# Nanobody design against a Rothia VbhA antitoxin domain

The target is an antitoxin VbhA domain-containing protein from Rothia.

Target sequence: MAEYFDLPERYPELFAQLNDKQKRGITQTLASAWLEGYTHSREEVAQLIDLELGRITFEEYKQKTLDRIASRRNLEESE

Starting nanobody, numbered sequentially along the chain: DVQLQESGGGLVQAGGSLRLSCAASGSISDFLIVGWWRQAPGKEREFVARIGSSGNTTLADSVKGRFTISIDSAENTLALQMNRLKPEDTAVYYCFALDKRLYWGQGTQVTVSS

In silico complex, binder last:
Amino acid sequence: MAEYFDLPERYPELFAQLNDKQKRGITQTLASAWLEGYTHSREEVAQLIDLELGRITFEEYKQKTLDRIASRRNLEESE
Amino acid sequence: DVQLQESGGGLVQAGGSLRLSCAASGSISDFLIVGWWRQAPGKEREFVARIGSSGNTTLADSVKGRFTISIDSAENTLALQMNRLKPEDTAVYYCFALDKRLYWGQGTQVTVSS
């Protein structure tokens, strides 16, 4: 049973890109979801950080999220 | 090791109000997130409210407009003000605090009679 929230420690190379204020904001977002039962994958953390750093727009981030959901459904349906 | 202690529960009529408090052995303002869960008999724990270190608050849809979460830095306590209580709010309420580890207390019973 997981009693630790450790995403910043799990992906230190991703968080190293952020200043302290950005780290706190990203960590708050990830921790909030974790408290409600959702743990972000490495890919999801990376994409959220790309959004924060301005490497992708919100529209691009939203589309990447939708594509990931669609890919998950296709894998679950494949046999 | 952080210890949390809830207080302020009790029996109240529907439509009434209660204020829960949570005292911590460490500074509440040092946590990443603090908040409240509740668990009714035979049900899974349900998120109620949280407040982040920047002061942002989030409440569950079932309690929005009725419950308010706050930190009293001078008293080092987390509070949950519960107004317009309904029988379905009956549960044990748990204070929680998160830094890297999740801590919670023993809980306080809230019972709302119709």
């Amino acid at each position: 049973m997981a009693e630790y929230f450790d995403l910043p420690e799990r992906y230190p190379e991703l968080f190293a890109q952020l200043n302290d204020k950005q780290k706190r904001g990203i960590t708050q977002t990830l921790a909030s979801a974790w408290l409600e039962g959702y743990t972000h994958s490495r890919e999801e953390v990376a994409q959220l950080i790309d959004l924060e750093l301005g490497r992708i727009t919100f529209e691009e981030y939203k589309q990447k999220t939708l594509d990931r959901i669609a890919s998950r459904r296709n894998l679950e349906e494949s046999e | 090791d952080v210890q949390l202690q809830e207080s302020g529960g009790g029996l109240v009529q529907a439509g009434g109000s209660l204020r829960l408090s949570c005292a911590a052995s460490g500074s509440i303002s040092d946590f990443l997130i603090v908040g409240w869960w509740r668990q009714a008999p035979g049900k899974e724990r349900e998120f109620v409210a949280r407040i982040g270190s920047s002061g942002n608050t989030t409440l569950a849809d079932s309690v929005k407009g009725r419950f308010t979460i706050s930190i009293d830095s001078a008293e080092n306590t987390l509070a949950l003000q519960m107004n317009r209580l309904k029988p379905e709010d009956t549960a044990v309420y748990y204070c929680f605090a998160l830094d890297k580890r999740l801590y919670w207390g023993q809980g306080t019973q809230v019972t709302v009679s119709s």

All structures and binding effects here are computed predictions, not measurements.

## Step 1: L32H + I33S + K100L + R101I

This variant looks like a worse binder than the template, here the starting design. In the template, CDR1 Leu32 and Ile33 cover the target's helical stretch from Thr27 to Leu35, while CDR3 Lys100 and Arg101 meet its Phe5 and Tyr4. The variant has no reliable pose, perhaps because polar side chains weaken the CDR1 packing.

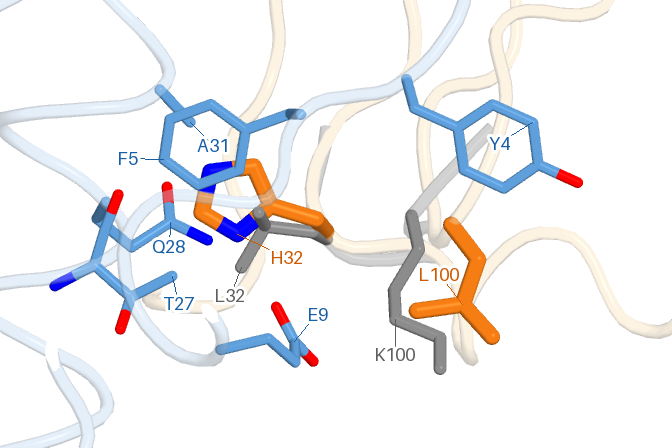
K100L and L32H near target Phe5, Thr27 and Gln28, overlaid on the template's pose, with old side chains gray, new ones orange and target residues blue. Here and below, any dashes link polar atoms that lie close in one sampled model; the text counts only contacts that most of the models share.

## Step 2: S29L + N56L + T58Y + L102M

Versus the template, this variant is probably the weaker binder. Of the replaced residues, only Leu102 makes steady contact, against target Trp34 and the Glu3 backbone. The new complex is too uncertain to show the cause.

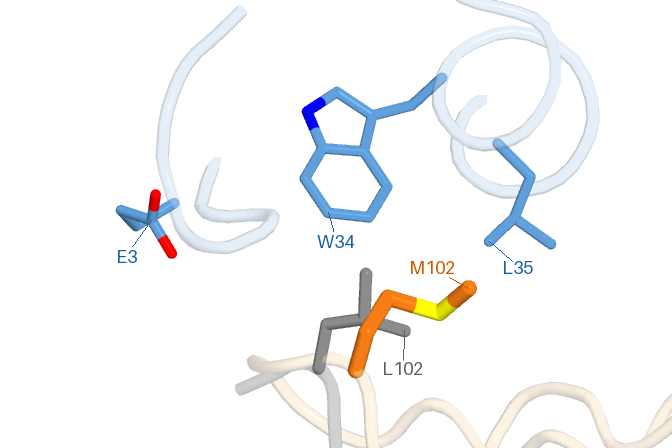
L102M beside target Glu3, Trp34 and Leu35.

## Step 3: T58F + L102K

Predicted affinity rises, and this variant becomes the template. CDR2 Phe58 grazes target Glu36. Lys102 gives up the backbone hydrogen bond to Glu3 but still rests on Trp34, as lysine's long aliphatic stem allows. Elsewhere, binder Leu32 reaches Phe5 and Ser54 hydrogen-bonds to Gln28, while Arg50 releases target Ser32. Neither mutation can be credited alone.

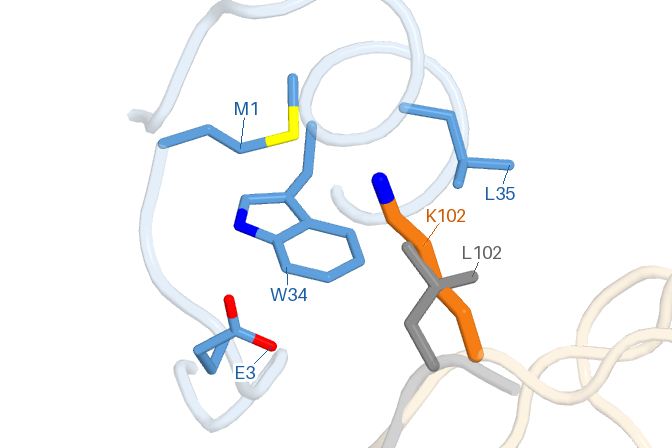
L102K beside target Glu3, Trp34 and Leu35.

## Step 4: L32F + I33F + F96Y + L98F

Carrying these mutations, the binder is predicted to interact far more weakly than the template. Binder Ile33, Phe96 and Leu98 normally surround target Leu35, with Leu32 against Phe5, Thr27 and Ala31. No dependable pose emerges; larger aromatic side chains may overfill this hydrophobic patch.

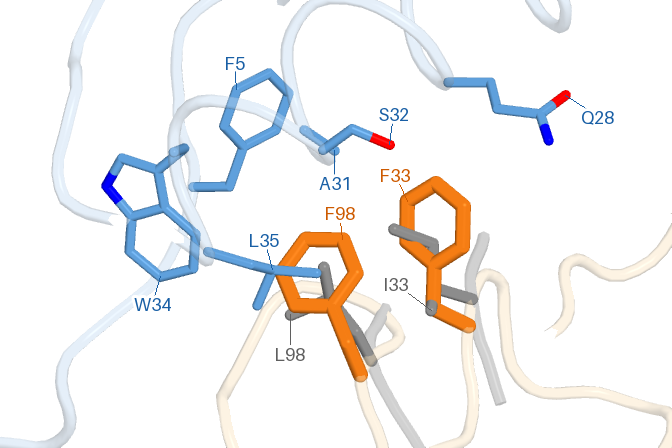
I33F and L98F around target Ala31, Trp34 and Leu35.

## Step 5: R101M + K102Q

This variant is expected to greatly underperform the template. Binder Arg101 and Lys102 lie against target Tyr4 and Trp34, and the mutant cannot be placed with confidence. Both mutations remove a positive charge, which may matter beside the target's acidic N-terminal region.

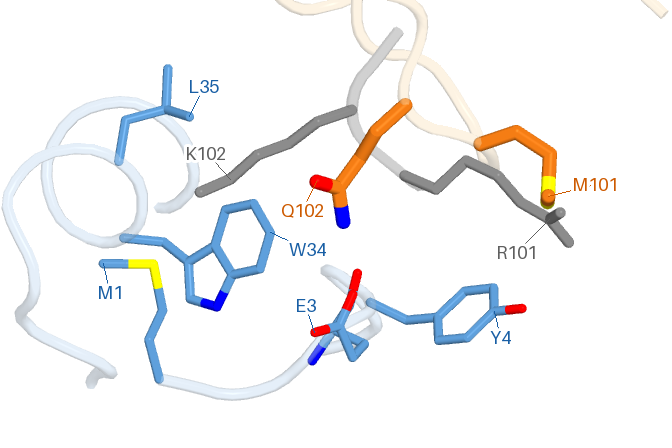
K102Q and R101M, overlaid on the template's pose, near target Glu3, Tyr4 and Trp34.

## Step 6: G52L + K100F

This mutant should bind less avidly than the template. Binder Lys100 pairs its backbone with target Phe5 and forms a salt bridge with Glu9, which phenylalanine cannot do. Leucine also adds bulk where CDR2 Gly52 skims Gln28. Either could matter, and the binding mode is unresolved.

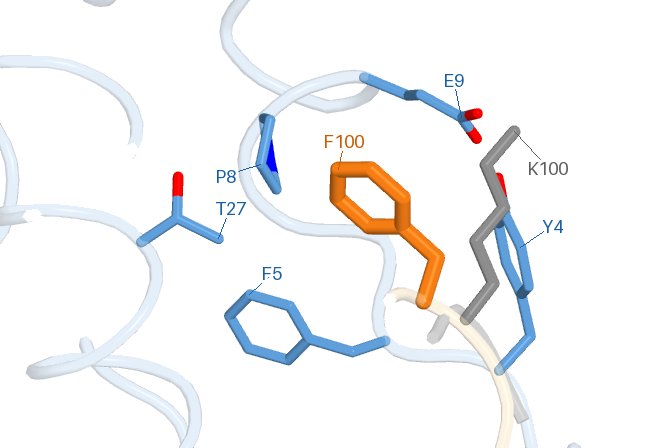
K100F near target Tyr4, Phe5 and Glu9.

## Step 7: G52L + S53H + N56D + F96Y

This looks like a much worse binder than the template. Binder Gly52, Ser53 and Asn56 only brush target Gln28, while Phe96 sits on Leu35. Crowding in CDR2 or a hydroxyl beside Leu35 could be responsible, but no trustworthy pose distinguishes them.

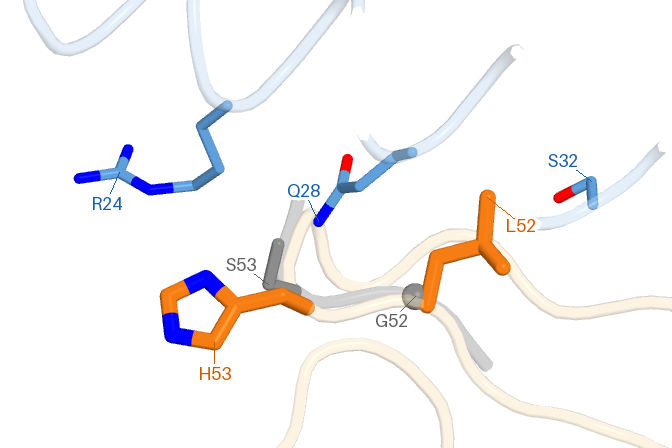
S53H and G52L near target Arg24, Gln28 and Ser32.

## Step 8: G52D + S53W

Versus the template, this variant is probably the weaker binder. Binder Asp52 now presses against target Gln28, and Trp53 against Arg24 and Gln28, where the old residues hardly reached. The added contact does not explain the loss; the loop may need glycine's flexibility at 52.

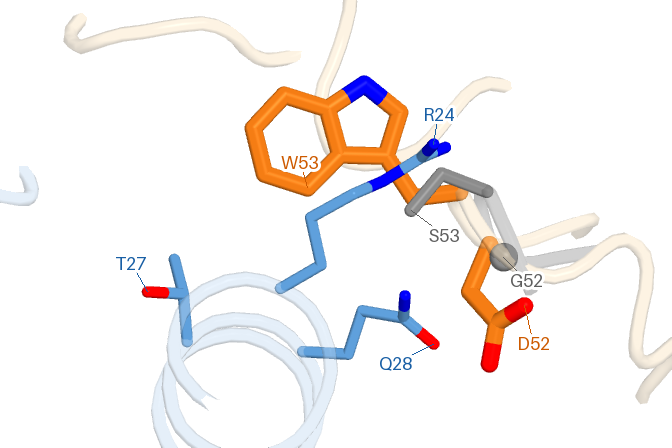
S53W and G52D beside target Arg24, Thr27 and Gln28.

## Step 9: I33L + F96H + L98P + K102Y

Much of the predicted affinity is lost. All the replaced residues touch target Trp34 or Leu35, and the variant finds no settled position. Histidine brings polarity to a hydrophobic contact, and proline may distort the base of CDR3.

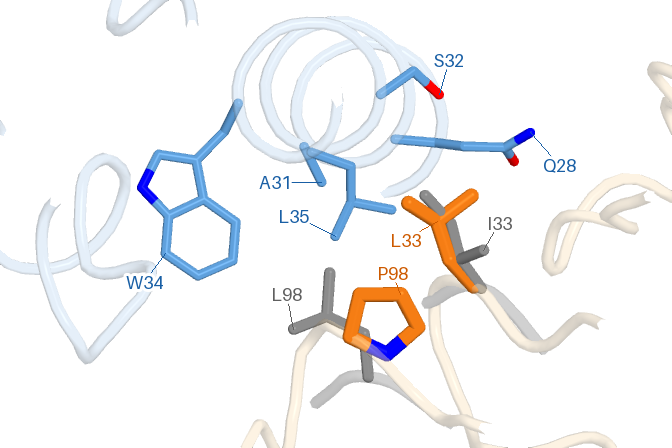
I33L and L98P, overlaid on the template's pose, near target Ala31, Trp34 and Leu35.

## Step 10: S54Q + L98W

With this pair, the modelled interaction is far weaker than the template's. Binder Ser54 hydrogen-bonds to target Gln28, and Leu98 fits against Trp34 and Leu35. Tryptophan may be too large for that space, though the uncertain pose leaves this open.

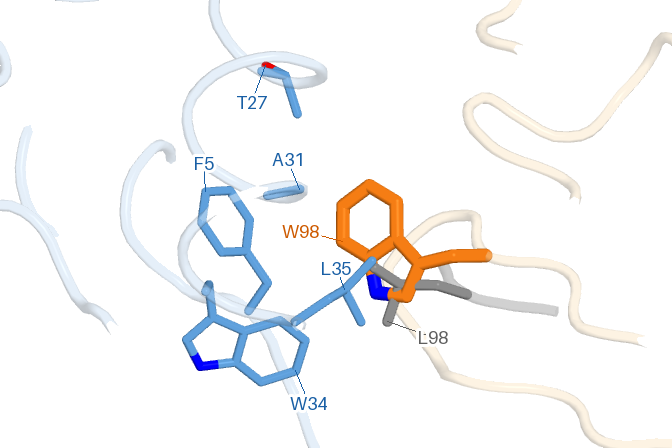
L98W near target Phe5, Ala31, Trp34 and Leu35.

## Step 11: L98F + R101G

This variant is predicted to underperform the template, and its placement is unclear. Glycine removes the side chain that covers target Tyr4, while phenylalanine puts a rigid ring where leucine meets Trp34 and Leu35. Either could unsettle CDR3.

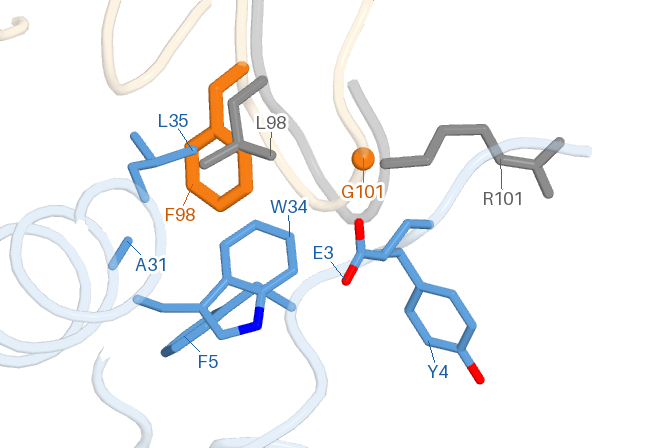
L98F and R101G near target Tyr4, Trp34 and Leu35.

## Step 12: L32V + S53N

This mutant should bind more avidly than the template, and replaces it. The smaller Val32 keeps target Thr27 but leaves Phe5 and Ala31, while Asn53 lies against Arg24 instead of grazing Gln28. Binder Asn56 gains a backbone hydrogen bond to Gln28, and Lys100 loses its Glu9 salt bridge. A better-seated CDR2 may outweigh the losses.

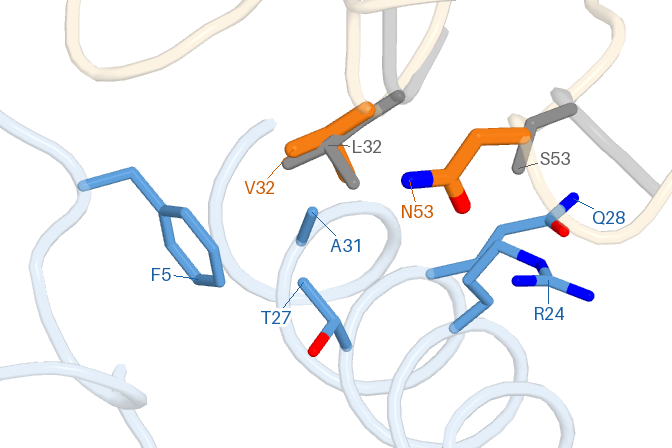
L32V and S53N near target Arg24, Thr27 and Gln28.

## Step 13: G52Y + K102W

This looks like a far worse binder than the template. Large rings replace Gly52, at the edge of target Gln28, and Lys102, on Trp34. No convincing pose results; crowding or the lost charge could be the reason.

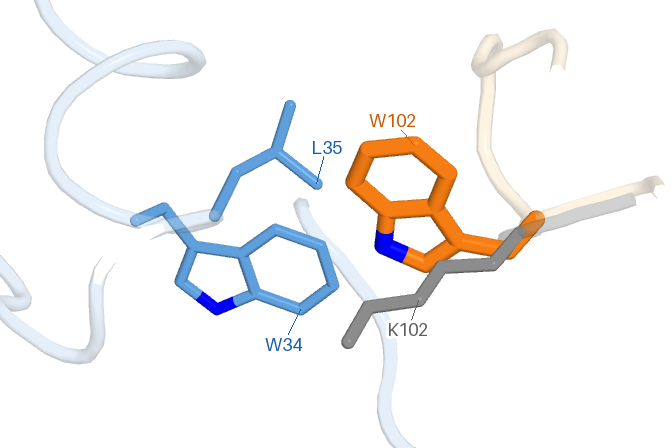
K102W, overlaid on the template's pose, beside target Trp34 and Leu35.

## Step 14: F58A + F96I

Versus the template, this variant is probably much weaker. Position 58 has no steady contact before or after, but Ile96 loses the hold that Phe96 has on target Leu35. Framework Trp37 now touches Leu35 and Arg50 touches target Ser32, apparently without making up for the missing ring.

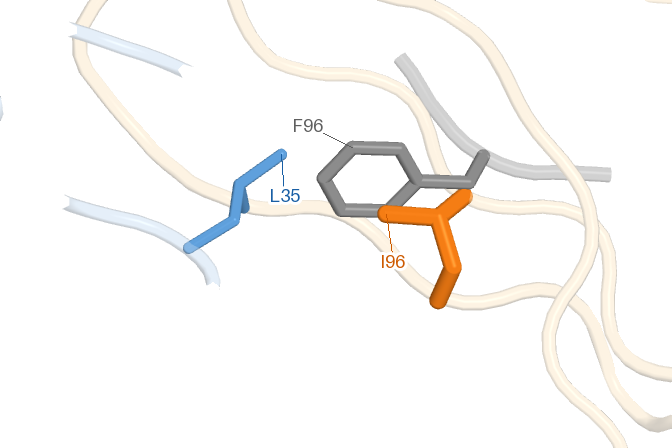
F96I beside target Leu35.

## Step 15: S29L + F31H + S54E + N56L

Predicted affinity rises sharply, and this variant becomes the template. Binder Ser54 already touches target Arg24 and hydrogen-bonds to Gln28; Glu54 forms salt bridges with Lys21 and Arg24, reaches Gly25 and makes a backbone hydrogen bond to Gln28. Leu56 keeps the backbone bond to Gln28 and adds packing on Gln28 and Thr29.

Binder Asn53 also gains a backbone bond to Gln28, Val32 contacts Gln28, and Arg50 rests against Glu36. Positions 29 and 31 stay clear of the target, so charge pairing and packing in CDR2 are the likely explanation, though no mutation is isolated.

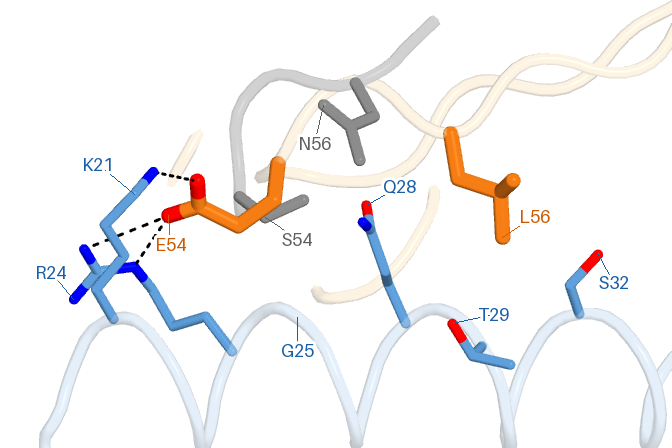
S54E and N56L near target Lys21, Arg24, Gln28 and Thr29.

## Step 16: G55A + L56R + F58Y + L98F

With these mutations, the predicted interaction is far weaker than the template's, and the pose is unreliable. Binder Gly55 and Leu56 make backbone bonds to target Gln28, and Phe58 skims Ser32. Alanine may strain the turn, arginine adds positive charge near a basic patch, and phenylalanine again replaces Leu98 beside Trp34 and Leu35.

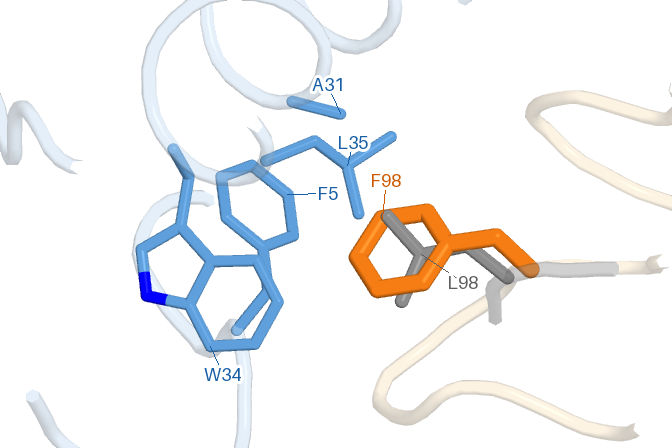
L98F near target Ala31, Trp34 and Leu35.

## Final design

The best design comes from step 15 and carries S29L + F31H + L32V + S53N + S54E + N56L + T58F + L102K. It has a confidently modelled interface and is predicted to bind far better than the start.

Final sequence: DVQLQESGGGLVQAGGSLRLSCAASGSILDHVIVGWWRQAPGKEREFVARIGNEGLTFLADSVKGRFTISIDSAENTLALQMNRLKPEDTAVYYCFALDKRKYWGQGTQVTVSS

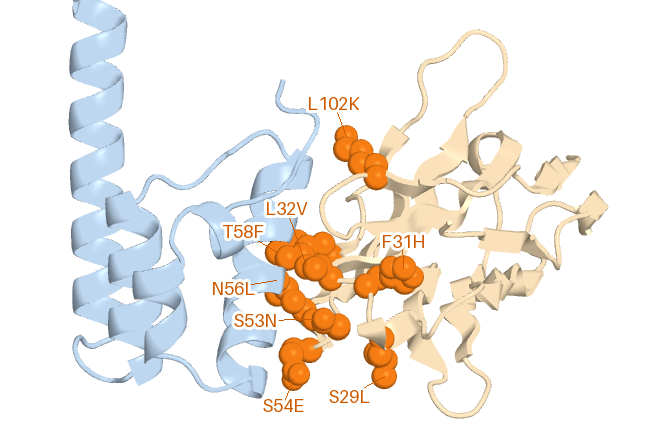
The final complex, with the target pale blue, the binder pale orange and side chains that differ from the start as orange spheres.

## What the target wants

The predictions favor a CDR2 that holds target Gln28 through backbone hydrogen bonds from positions 53 to 56. They favor an acid at 54 facing Lys21 and Arg24, leucine at 56 against Gln28 and Thr29, and Arg50 pairing with Ser32 and Glu36.

Around target Trp34 and Leu35, they favor the original hydrophobic set of Ile33, Phe96 and Leu98, with compact Val32 nearby on Thr27 and Gln28. In CDR3, Lys102 rests on Trp34 and Lys100 pairs its backbone with Phe5.

They disfavor aromatic rings at 98, any tested replacement of Gly52, Ile33 or Phe96, and removal of the positive charges at 100 to 102. Every mutation is tested in combination, so these preferences are inferences from recurring patterns.